# Designing an antibody Fv against Psb28

The target is the photosystem II reaction center protein Psb28 from Gloeobacterales.

Target sequence: MAVAQFLEGINEEITDIRVMASKYDTSRKTALIYIAAPKADLNQVMSFRMRDEEGEITVRDIRSKHLNGKFIGLEISHEMGSDAAWNRFYRFMERMGYA

Starting Fv, numbered sequentially along each chain: VH: EVQLVQSGAEVKKPGASVKVSCKASGYTLTSHKMHWVRQAPGQGLEWIGYIRPKSGTTTYRRKFQGRVTMTADTSTSTVYMELSSLRSEDTAVYYCARNIGLERYFAYWGQGTLVTVSS VL: DVQVTQSPSSLSASVGDRVTITCRSSQSLLDIRDTIDLSWYLHKPGKAPQLLIYEVSNRASGVPDRFSGSGSGTDFTLTISSLQPEDFATYYCQQSMFDPWTFGQGTKVEIK

The two are predicted to dock like this:
Amino acid sequence: MAVAQFLEGINEEITDIRVMASKYDTSRKTALIYIAAPKADLNQVMSFRMRDEEGEITVRDIRSKHLNGKFIGLEISHEMGSDAAWNRFYRFMERMGYA
Amino acid sequence: EVQLVQSGAEVKKPGASVKVSCKASGYTLTSHKMHWVRQAPGQGLEWIGYIRPKSGTTTYRRKFQGRVTMTADTSTSTVYMELSSLRSEDTAVYYCARNIGLERYFAYWGQGTLVTVSS
Amino acid sequence: DVQVTQSPSSLSASVGDRVTITCRSSQSLLDIRDTIDLSWYLHKPGKAPQLLIYEVSNRASGVPDRFSGSGSGTDFTLTISSLQPEDFATYYCQQSMFDPWTFGQGTKVEIK
Repeated sequence: MAVAQFLEGINEEITDIRVMASKYDTSRKTALIYIAAPKADLNQVMSFRMRDEEGEITVRDIRSKHLNGKFIGLEISHEMGSDAAWNRFYRFMERMGYA
Repeated sequence: EVQLVQSGAEVKKPGASVKVSCKASGYTLTSHKMHWVRQAPGQGLEWIGYIRPKSGTTTYRRKFQGRVTMTADTSTSTVYMELSSLRSEDTAVYYCARNIGLERYFAYWGQGTLVTVSS
Repeated sequence: DVQVTQSPSSLSASVGDRVTITCRSSQSLLDIRDTIDLSWYLHKPGKAPQLLIYEVSNRASGVPDRFSGSGSGTDFTLTISSLQPEDFATYYCQQSMFDPWTFGQGTKVEIK
């Protein structure tokens, strides 16, 4: 069962995913994962865990997003330095139904 | 190989509803969004919206909001699009289409379903 | 909504001709991430659309190298270097940088 969580046991719903490839090395990709309505208590957010039958991907680069001073969600920046890391992330997204 | 096979042509009267099916094979239906695109005679392609079959969540283009309903049946690997309150301008070929990977373009298309609305 | 407008709406050409079709976006499609989600499709009556070009200039699998794409910002071009009999069709550009995803109105390429 595939889940995405800021806090153990609280499942998050991903709102949007955009993927960027480095122009200097196309095997390097960054996924910007946007969560508009986080369910976890924001004061307790330390990391974002993507877990399925293959294990867990942990990302700590999490930024709050604001529009005109108003909080509009969290953005997770997941850097992947290899085709293997990308393919692992893609399988997770397929399992979650976000592809 | 990914294949999308749609239901057959429909003839409807104004005010009726139509439900078009799209049966997917060659992948797990719940892994990807399924989009719907139509083409009216003499017109270009028009995006209608999509469904995420895993969750059942949908996004519809504003002009179709309130008239379109998309559903998925994972047991038969089939997505449906229902359009209600049909008008003559809804006469079109309706396509299901799927992106490749996490990309934002359509690599896989169904064969199309002609829906004709005439009084 | 971001509109994309194609030019010309139709053209007549002979086998072997070089054909150029343009697509103009109502809003810049430039992105600091170096990816521009602008694609081109070929569509024949009675058949499903076929992806030709993605991300401005990348040919889809199986697409002959006579098809090429270029452009940036608001202006994009599809070029067919030497038109073949199977290339008589309607061509569509599509932007998918911004919701809703939008198609151009189409360019019909007819035999002269």

However plausible they look, the structures and binding effects described here are computed, not measured.

## Heavy CDR1 and CDR3

It seems that the heavy H32S + L102R candidate binds less strongly, in prediction, than the starting design, which serves as the reference. In the reference, heavy Leu102 nestles among target Val19, Trp86, Phe89, Tyr90, Met93 and Ala99, while heavy His32 hydrogen-bonds to target Tyr90. The candidate cannot be placed reliably. A charge in that hydrophobic pocket is a likely cost, though losing the histidine may also matter.

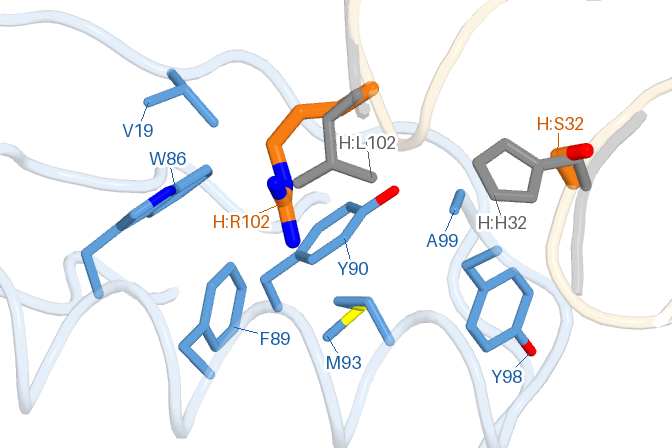
Heavy H32S + L102R laid onto the reference pose near target Trp86, Tyr90 and Met93, with old side chains gray, new ones orange and target residues blue. These views use one predicted model apiece and draw its polar contacts as dashes; the discussion ignores those that don't recur across predictions.

With heavy T30K + R104M, predicted affinity falls. Heavy Thr30 only grazes target Glu94 and Gly97, and heavy Arg104 lies near the like charge of target Arg18. Removing that repulsion might be expected to help, but the candidate has no dependable pose to explain the result.

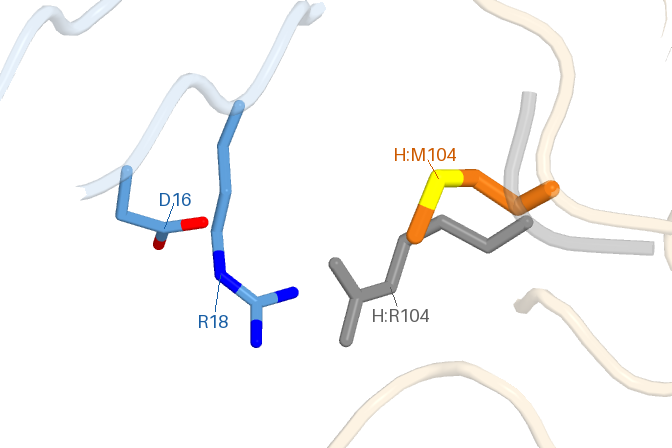
Heavy R104M laid onto the reference pose, beside target Asp16 and Arg18.

Heavy E103S, applied to this binder, yields a tighter predicted binder and becomes the reference. Neither glutamate nor serine holds a lasting contact with the target, so contacts do not explain the gain. An indirect effect on the charge or shape of heavy CDR3 is possible.

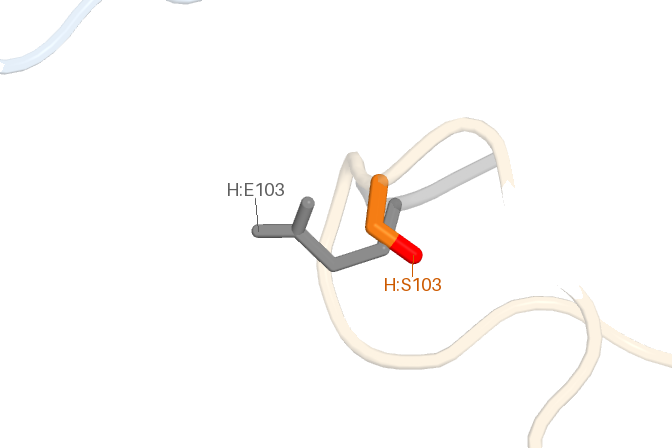
Heavy E103S, with no target residue near enough to draw.

For heavy S31N + light D99N, computed affinity increases, and both changes are carried forward. Heavy Asn31, like the serine, rests against target Glu94 and shares a backbone hydrogen bond with target Ala99. Light position 99 has no stable contact either way. Elsewhere, heavy Arg52 gains a salt bridge to target Glu13 and contacts with Gly97 and Tyr98, while heavy His32 releases target Tyr90 and Glu94. This rearrangement may explain the gain, but neither change can be credited alone.

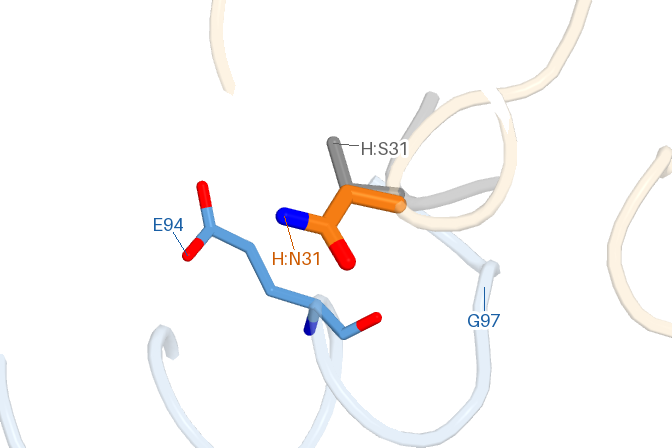
Heavy S31N beside target Glu94 and Gly97.

## The target's strands and neighboring loops

It seems that light R33Y + M97L, placed in the reference, favors predicted binding, and this candidate becomes the new reference. Light Arg33 touches target Met20, whereas tyrosine covers both Met20 and Leu32. Light Leu97 lies against target Arg18, as the methionine does. An aromatic ring plausibly suits the hydrophobic strand surface, although the leucine may contribute too.

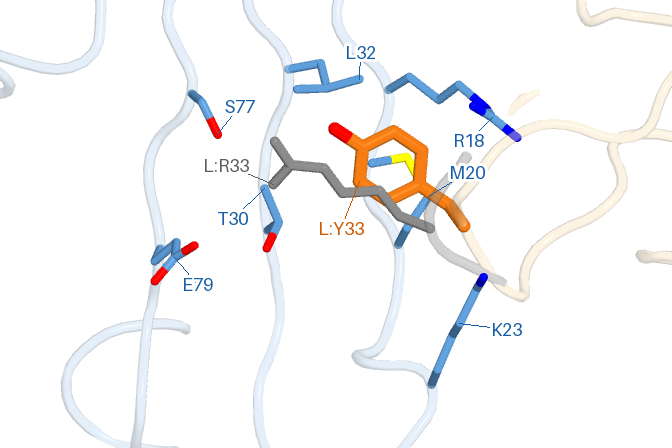
Light R33Y among target Arg18, Met20, Lys23 and Leu32.

The heavy K54F + T57N candidate seems to bind less strongly than the reference when modelled. Both CDR2 positions keep their partners: heavy 54 lies against target Met96 and Gly97, and heavy 57 hydrogen-bonds to target Glu13. The contacts leave the loss unexplained.

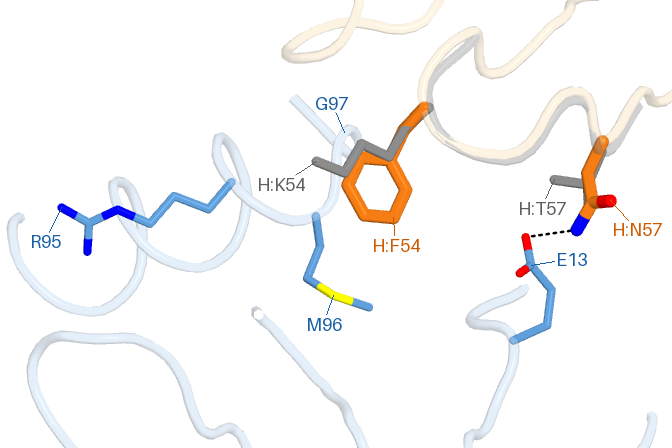
Heavy K54F + T57N with target Glu13, Arg95, Met96 and Gly97.

With heavy R52S + R104K, expected affinity falls sharply. In the reference, heavy Arg52 ties target Glu13 to the stretch from Met96 to Tyr98. Heavy Arg104 by now forms a salt bridge with target Asp16 and a hydrogen bond to the Ile17 backbone. The candidate's placement is uncertain, but serine probably lacks the reach these contacts need, and lysine keeps the charge without arginine's broad hydrogen-bonding group.

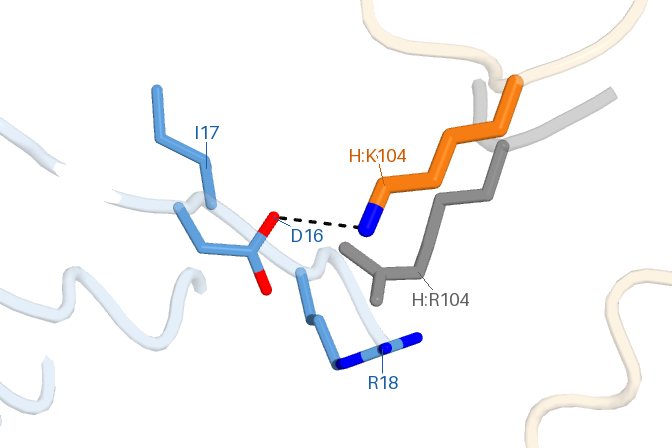
Heavy R104K beside target Asp16, Ile17 and Arg18.

## The target's C-terminus and Lys23 loop

Heavy T30Y + N31Y yields a looser predicted binder. Heavy Tyr30 finds no steady partner where threonine brushes the target. Heavy Tyr31 keeps the asparagine's contacts and adds target Arg95. Although other hydrogen bonds form nearby, heavy Arg52 loses its links to target Glu13, Met96 and Gly97, which may outweigh what the rings add.

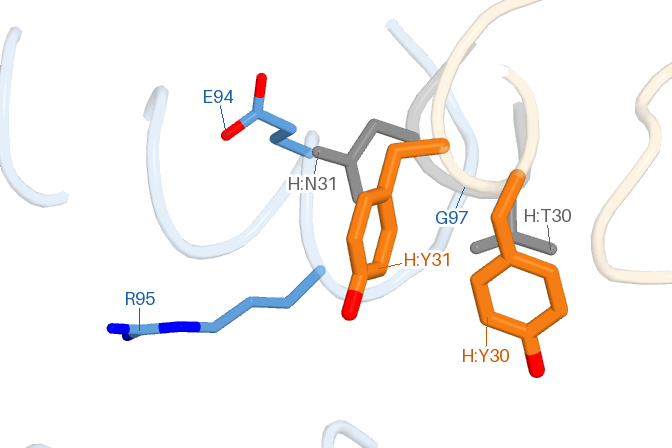
Heavy T30Y + N31Y near target Glu94, Arg95 and Gly97.

The heavy H32V + K54T candidate's computed affinity decreases greatly. Heavy His32 touches target Ala99, while valine also reaches Tyr98 and bonds through its backbone to Gly97. Heavy Thr54 gives up the lysine's contacts with target Met96 and Gly97. Heavy Asn31 and Lys33 both lose their backbone hydrogen bonds to target Ala99, suggesting that heavy CDR1 slips into a poorer register along the target's tail.

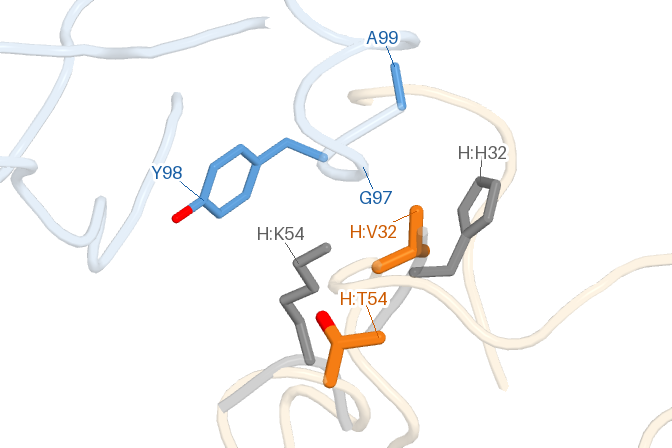
Heavy H32V + K54T by target Gly97, Tyr98 and Ala99, with the old binder laid onto the new pose.

It seems that light D34E is inconsequential for predicted binding, so the reference keeps its aspartate. Both acids lie against target Lys23, and glutamate adds a hydrogen bond to its backbone. That bond may only offset the cost of ordering a longer side chain.

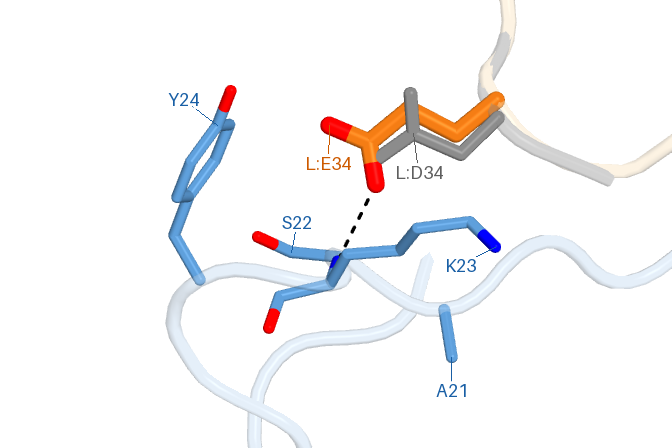
Light D34E beside target Ala21, Ser22, Lys23 and Tyr24.

## The hydrophobic pocket and heavy CDR2

The heavy H32S + L102V candidate seems, in prediction, to bind far less strongly than the reference. No reliable pose emerges. Valine is hydrophobic but shorter than leucine, and may underfill the pocket between target Val19 and the helix bearing Trp86 and Met93. Serine may also disturb the contact heavy His32 makes with target Ala99.

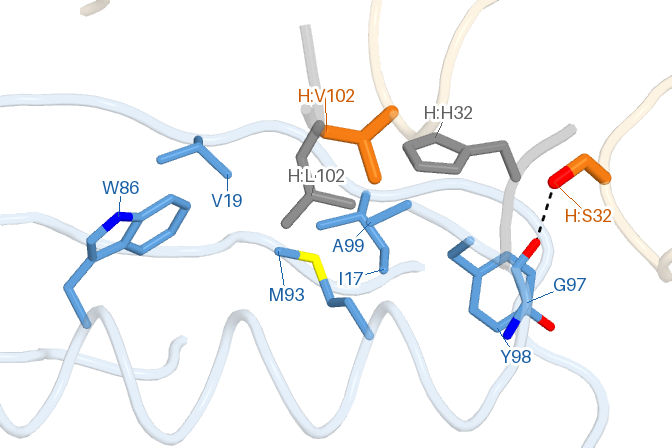
Heavy H32S + L102V with target Val19, Trp86, Met93 and Ala99.

With heavy R52K, modelled affinity falls. Lysine retains the salt bridge to target Glu13 and still touches Tyr98, but loses arginine's hydrogen bonds to Tyr98 and the Met96 backbone, along with the Gly97 contact. New bonds, including one to the target Ile14 backbone, apparently do not compensate. This single change suggests that the site needs arginine's shape as well as its charge.

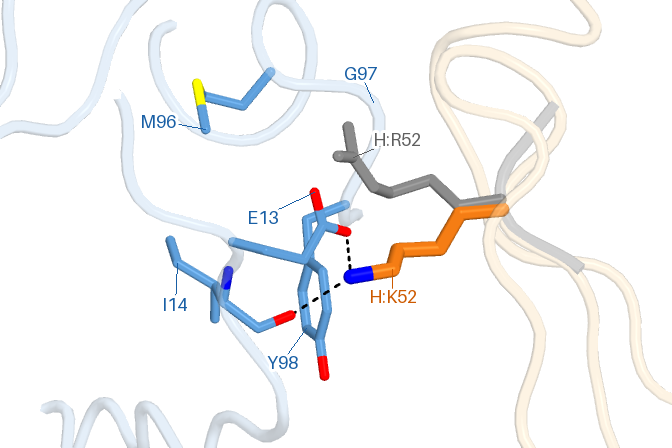
Heavy R52K among target Glu13, Ile14, Met96, Gly97 and Tyr98.

Heavy N31G + L102A, applied to the reference, yields a much looser predicted binder. Heavy Gly31 keeps the backbone bond to target Ala99 but no longer touches Glu94. Heavy Ala102 meets target Ile17 and the Val19 backbone, abandoning the helix residues that leucine reaches, and heavy Arg52 loses its salt bridge. An emptied pocket is a likely cause, though the glycine may share the blame.

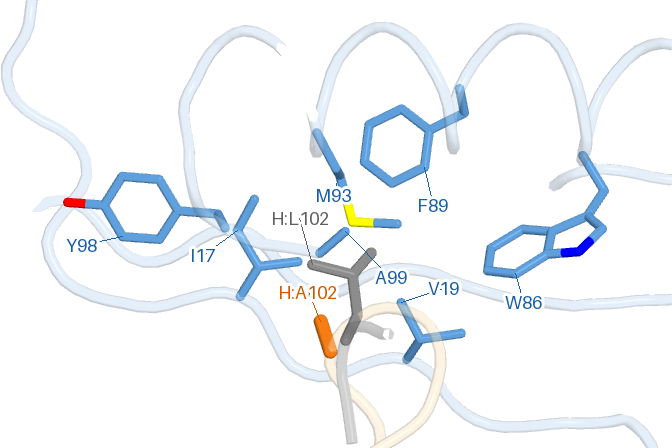
Heavy L102A with target Ile17, Val19, Trp86, Phe89 and Met93.

## Light CDR1 and the heavy loops

The heavy Y50F + light Y33W candidate's expected affinity decreases steeply. Phenylalanine lacks the hydroxyl with which heavy Tyr50 bonds to the target Thr15 backbone, and it makes no lasting contact. Light Trp33 stays on target Met20 but trades Leu32 for Thr30. Either the missing bond or the poorer hydrophobic match could be responsible.

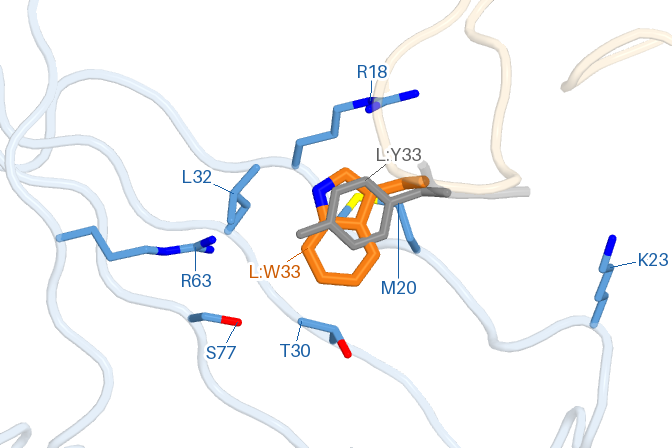
Light Y33W near target Met20, Thr30 and Leu32.

It seems that heavy K54N + light Y33F, placed in the reference, is highly unfavorable to predicted binding. Heavy Asn54 keeps the lysine's contacts with target Met96 and Gly97 but carries no charge. Light Phe33, like tryptophan, shifts from target Leu32 to Thr30 while holding Met20. These modest differences do not fully explain so large a loss.

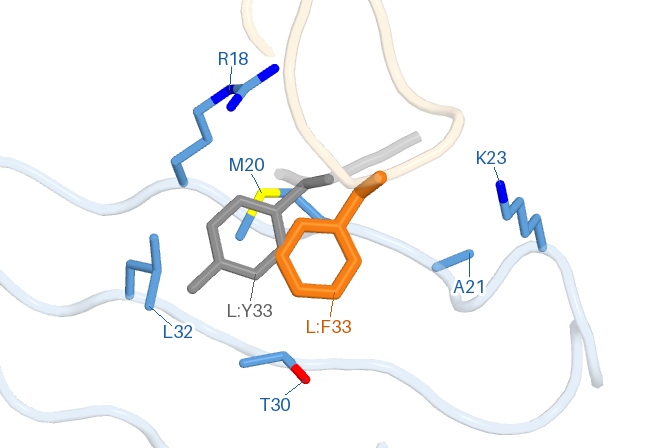
Light Y33F near target Arg18, Met20, Thr30 and Leu32.

The heavy L102Q + light Y33L candidate is computed to bind far less strongly than the reference. Its position on the target is unresolved. Glutamine would bring a polar amide into the hydrophobic pocket, and leucine would replace the flat ring over target Met20 and Leu32, so both changes could hurt.

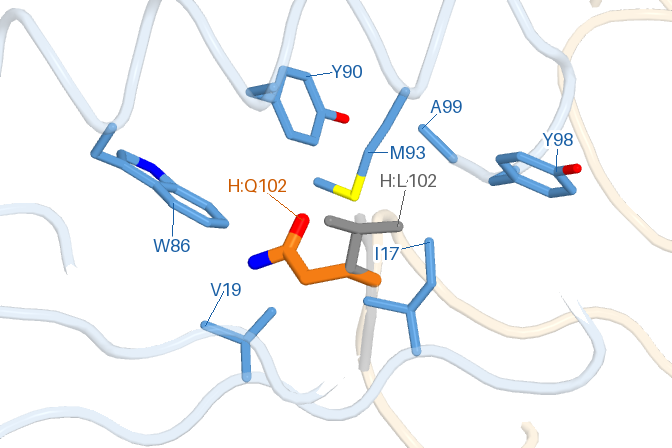
Heavy L102Q among target Val19, Trp86, Tyr90 and Met93.

With heavy G101Y, predicted affinity falls. Glycine only skims target Tyr90 and Ala99, whereas the new ring leans on Tyr90. Some contacts form elsewhere, but heavy Arg52 loses its contact with target Gly97 and its hydrogen bond to Tyr98, and heavy Thr57 no longer rests on target Glu13. Bulk here appears to come at the expense of heavy CDR2.

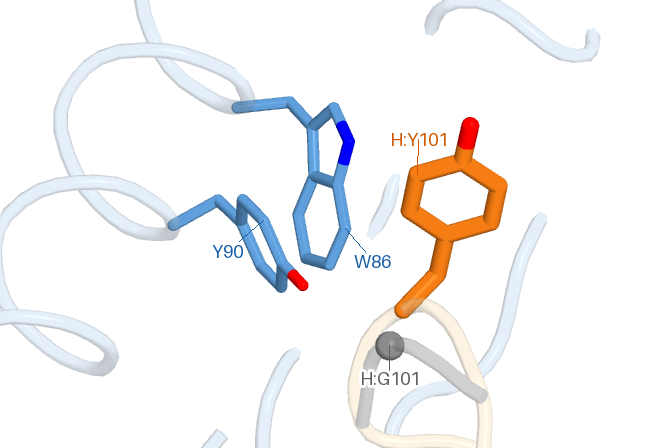
Heavy G101Y beside target Trp86 and Tyr90.

For heavy H32V + light D34Q, modelled affinity decreases greatly. Light Gln34 only brushes target Ala21 to Lys23, where aspartate sits against the lysine. Heavy Val32 again bonds to the target Gly97 backbone, and heavy Asn31 and Lys33 again let go of target Ala99. The same slip with a different partner change points to the valine as its cause.

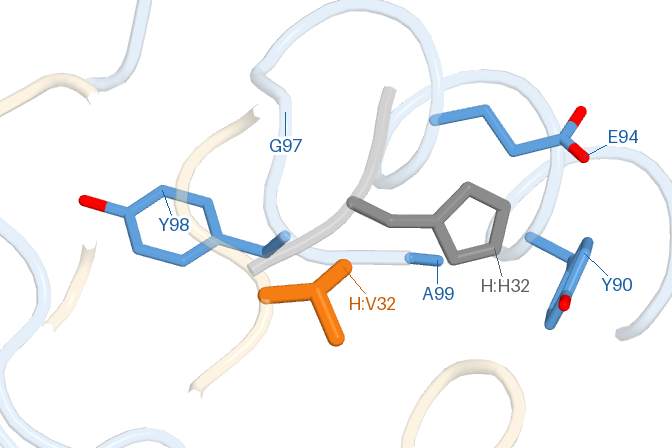
Heavy H32V with target Glu94, Gly97, Tyr98 and Ala99.

## The whole interface

The best design overall carries heavy S31N + E103S and light R33Y + M97L + D99N. It is predicted to bind far better than the start, with a confidently modelled interface.

Final sequence: VH: EVQLVQSGAEVKKPGASVKVSCKASGYTLTNHKMHWVRQAPGQGLEWIGYIRPKSGTTTYRRKFQGRVTMTADTSTSTVYMELSSLRSEDTAVYYCARNIGLSRYFAYWGQGTLVTVSS VL: DVQVTQSPSSLSASVGDRVTITCRSSQSLLDIYDTIDLSWYLHKPGKAPQLLIYEVSNRASGVPDRFSGSGSGTDFTLTISSLQPEDFATYYCQQSLFNPWTFGQGTKVEIK

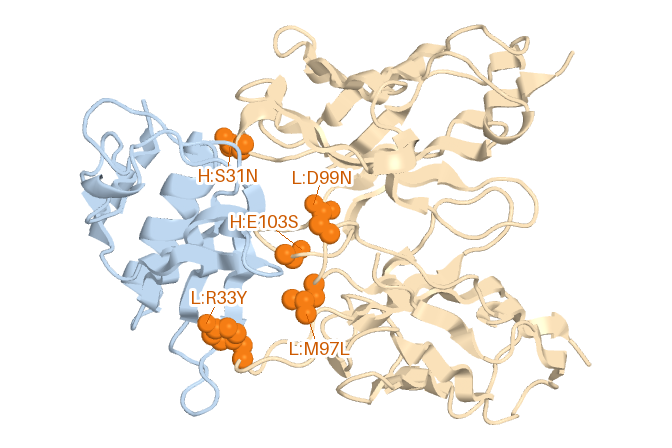
The final complex, with the target pale blue, the binder pale orange and side chains that differ from the start as orange spheres.

The predictions favor leucine at heavy 102, filling the pocket formed by target Val19, Trp86, Phe89, Tyr90, Met93 and Ala99. Every candidate with a smaller, polar or charged residue there fares worse, though each carries a second change. Around the pocket, they favor arginine at heavy 52 to link target Glu13 with the C-terminal tail, and histidine at heavy 32, whose neighbors hold target Ala99 through their backbones. Paired changes give more tentative support to the hydrogen bonds of heavy Tyr50 and Thr57, to lysine at heavy 54, and to heavy Arg104 opposite target Asp16.

On the light chain, the favored design lays Tyr33 over target Met20 and Leu32, and meets target Arg18 with light Asp31, Asp37 and Leu97. Either acid serves at light 34, beside target Lys23. Positions without direct contact matter too, as the preference for serine over glutamate at heavy 103 shows.

The predictions argue against valine at heavy 32 and against large rings at heavy 101 or at heavy 30 and 31 together. Each adds local contacts while disturbing the binder's modelled hold on the target's tail.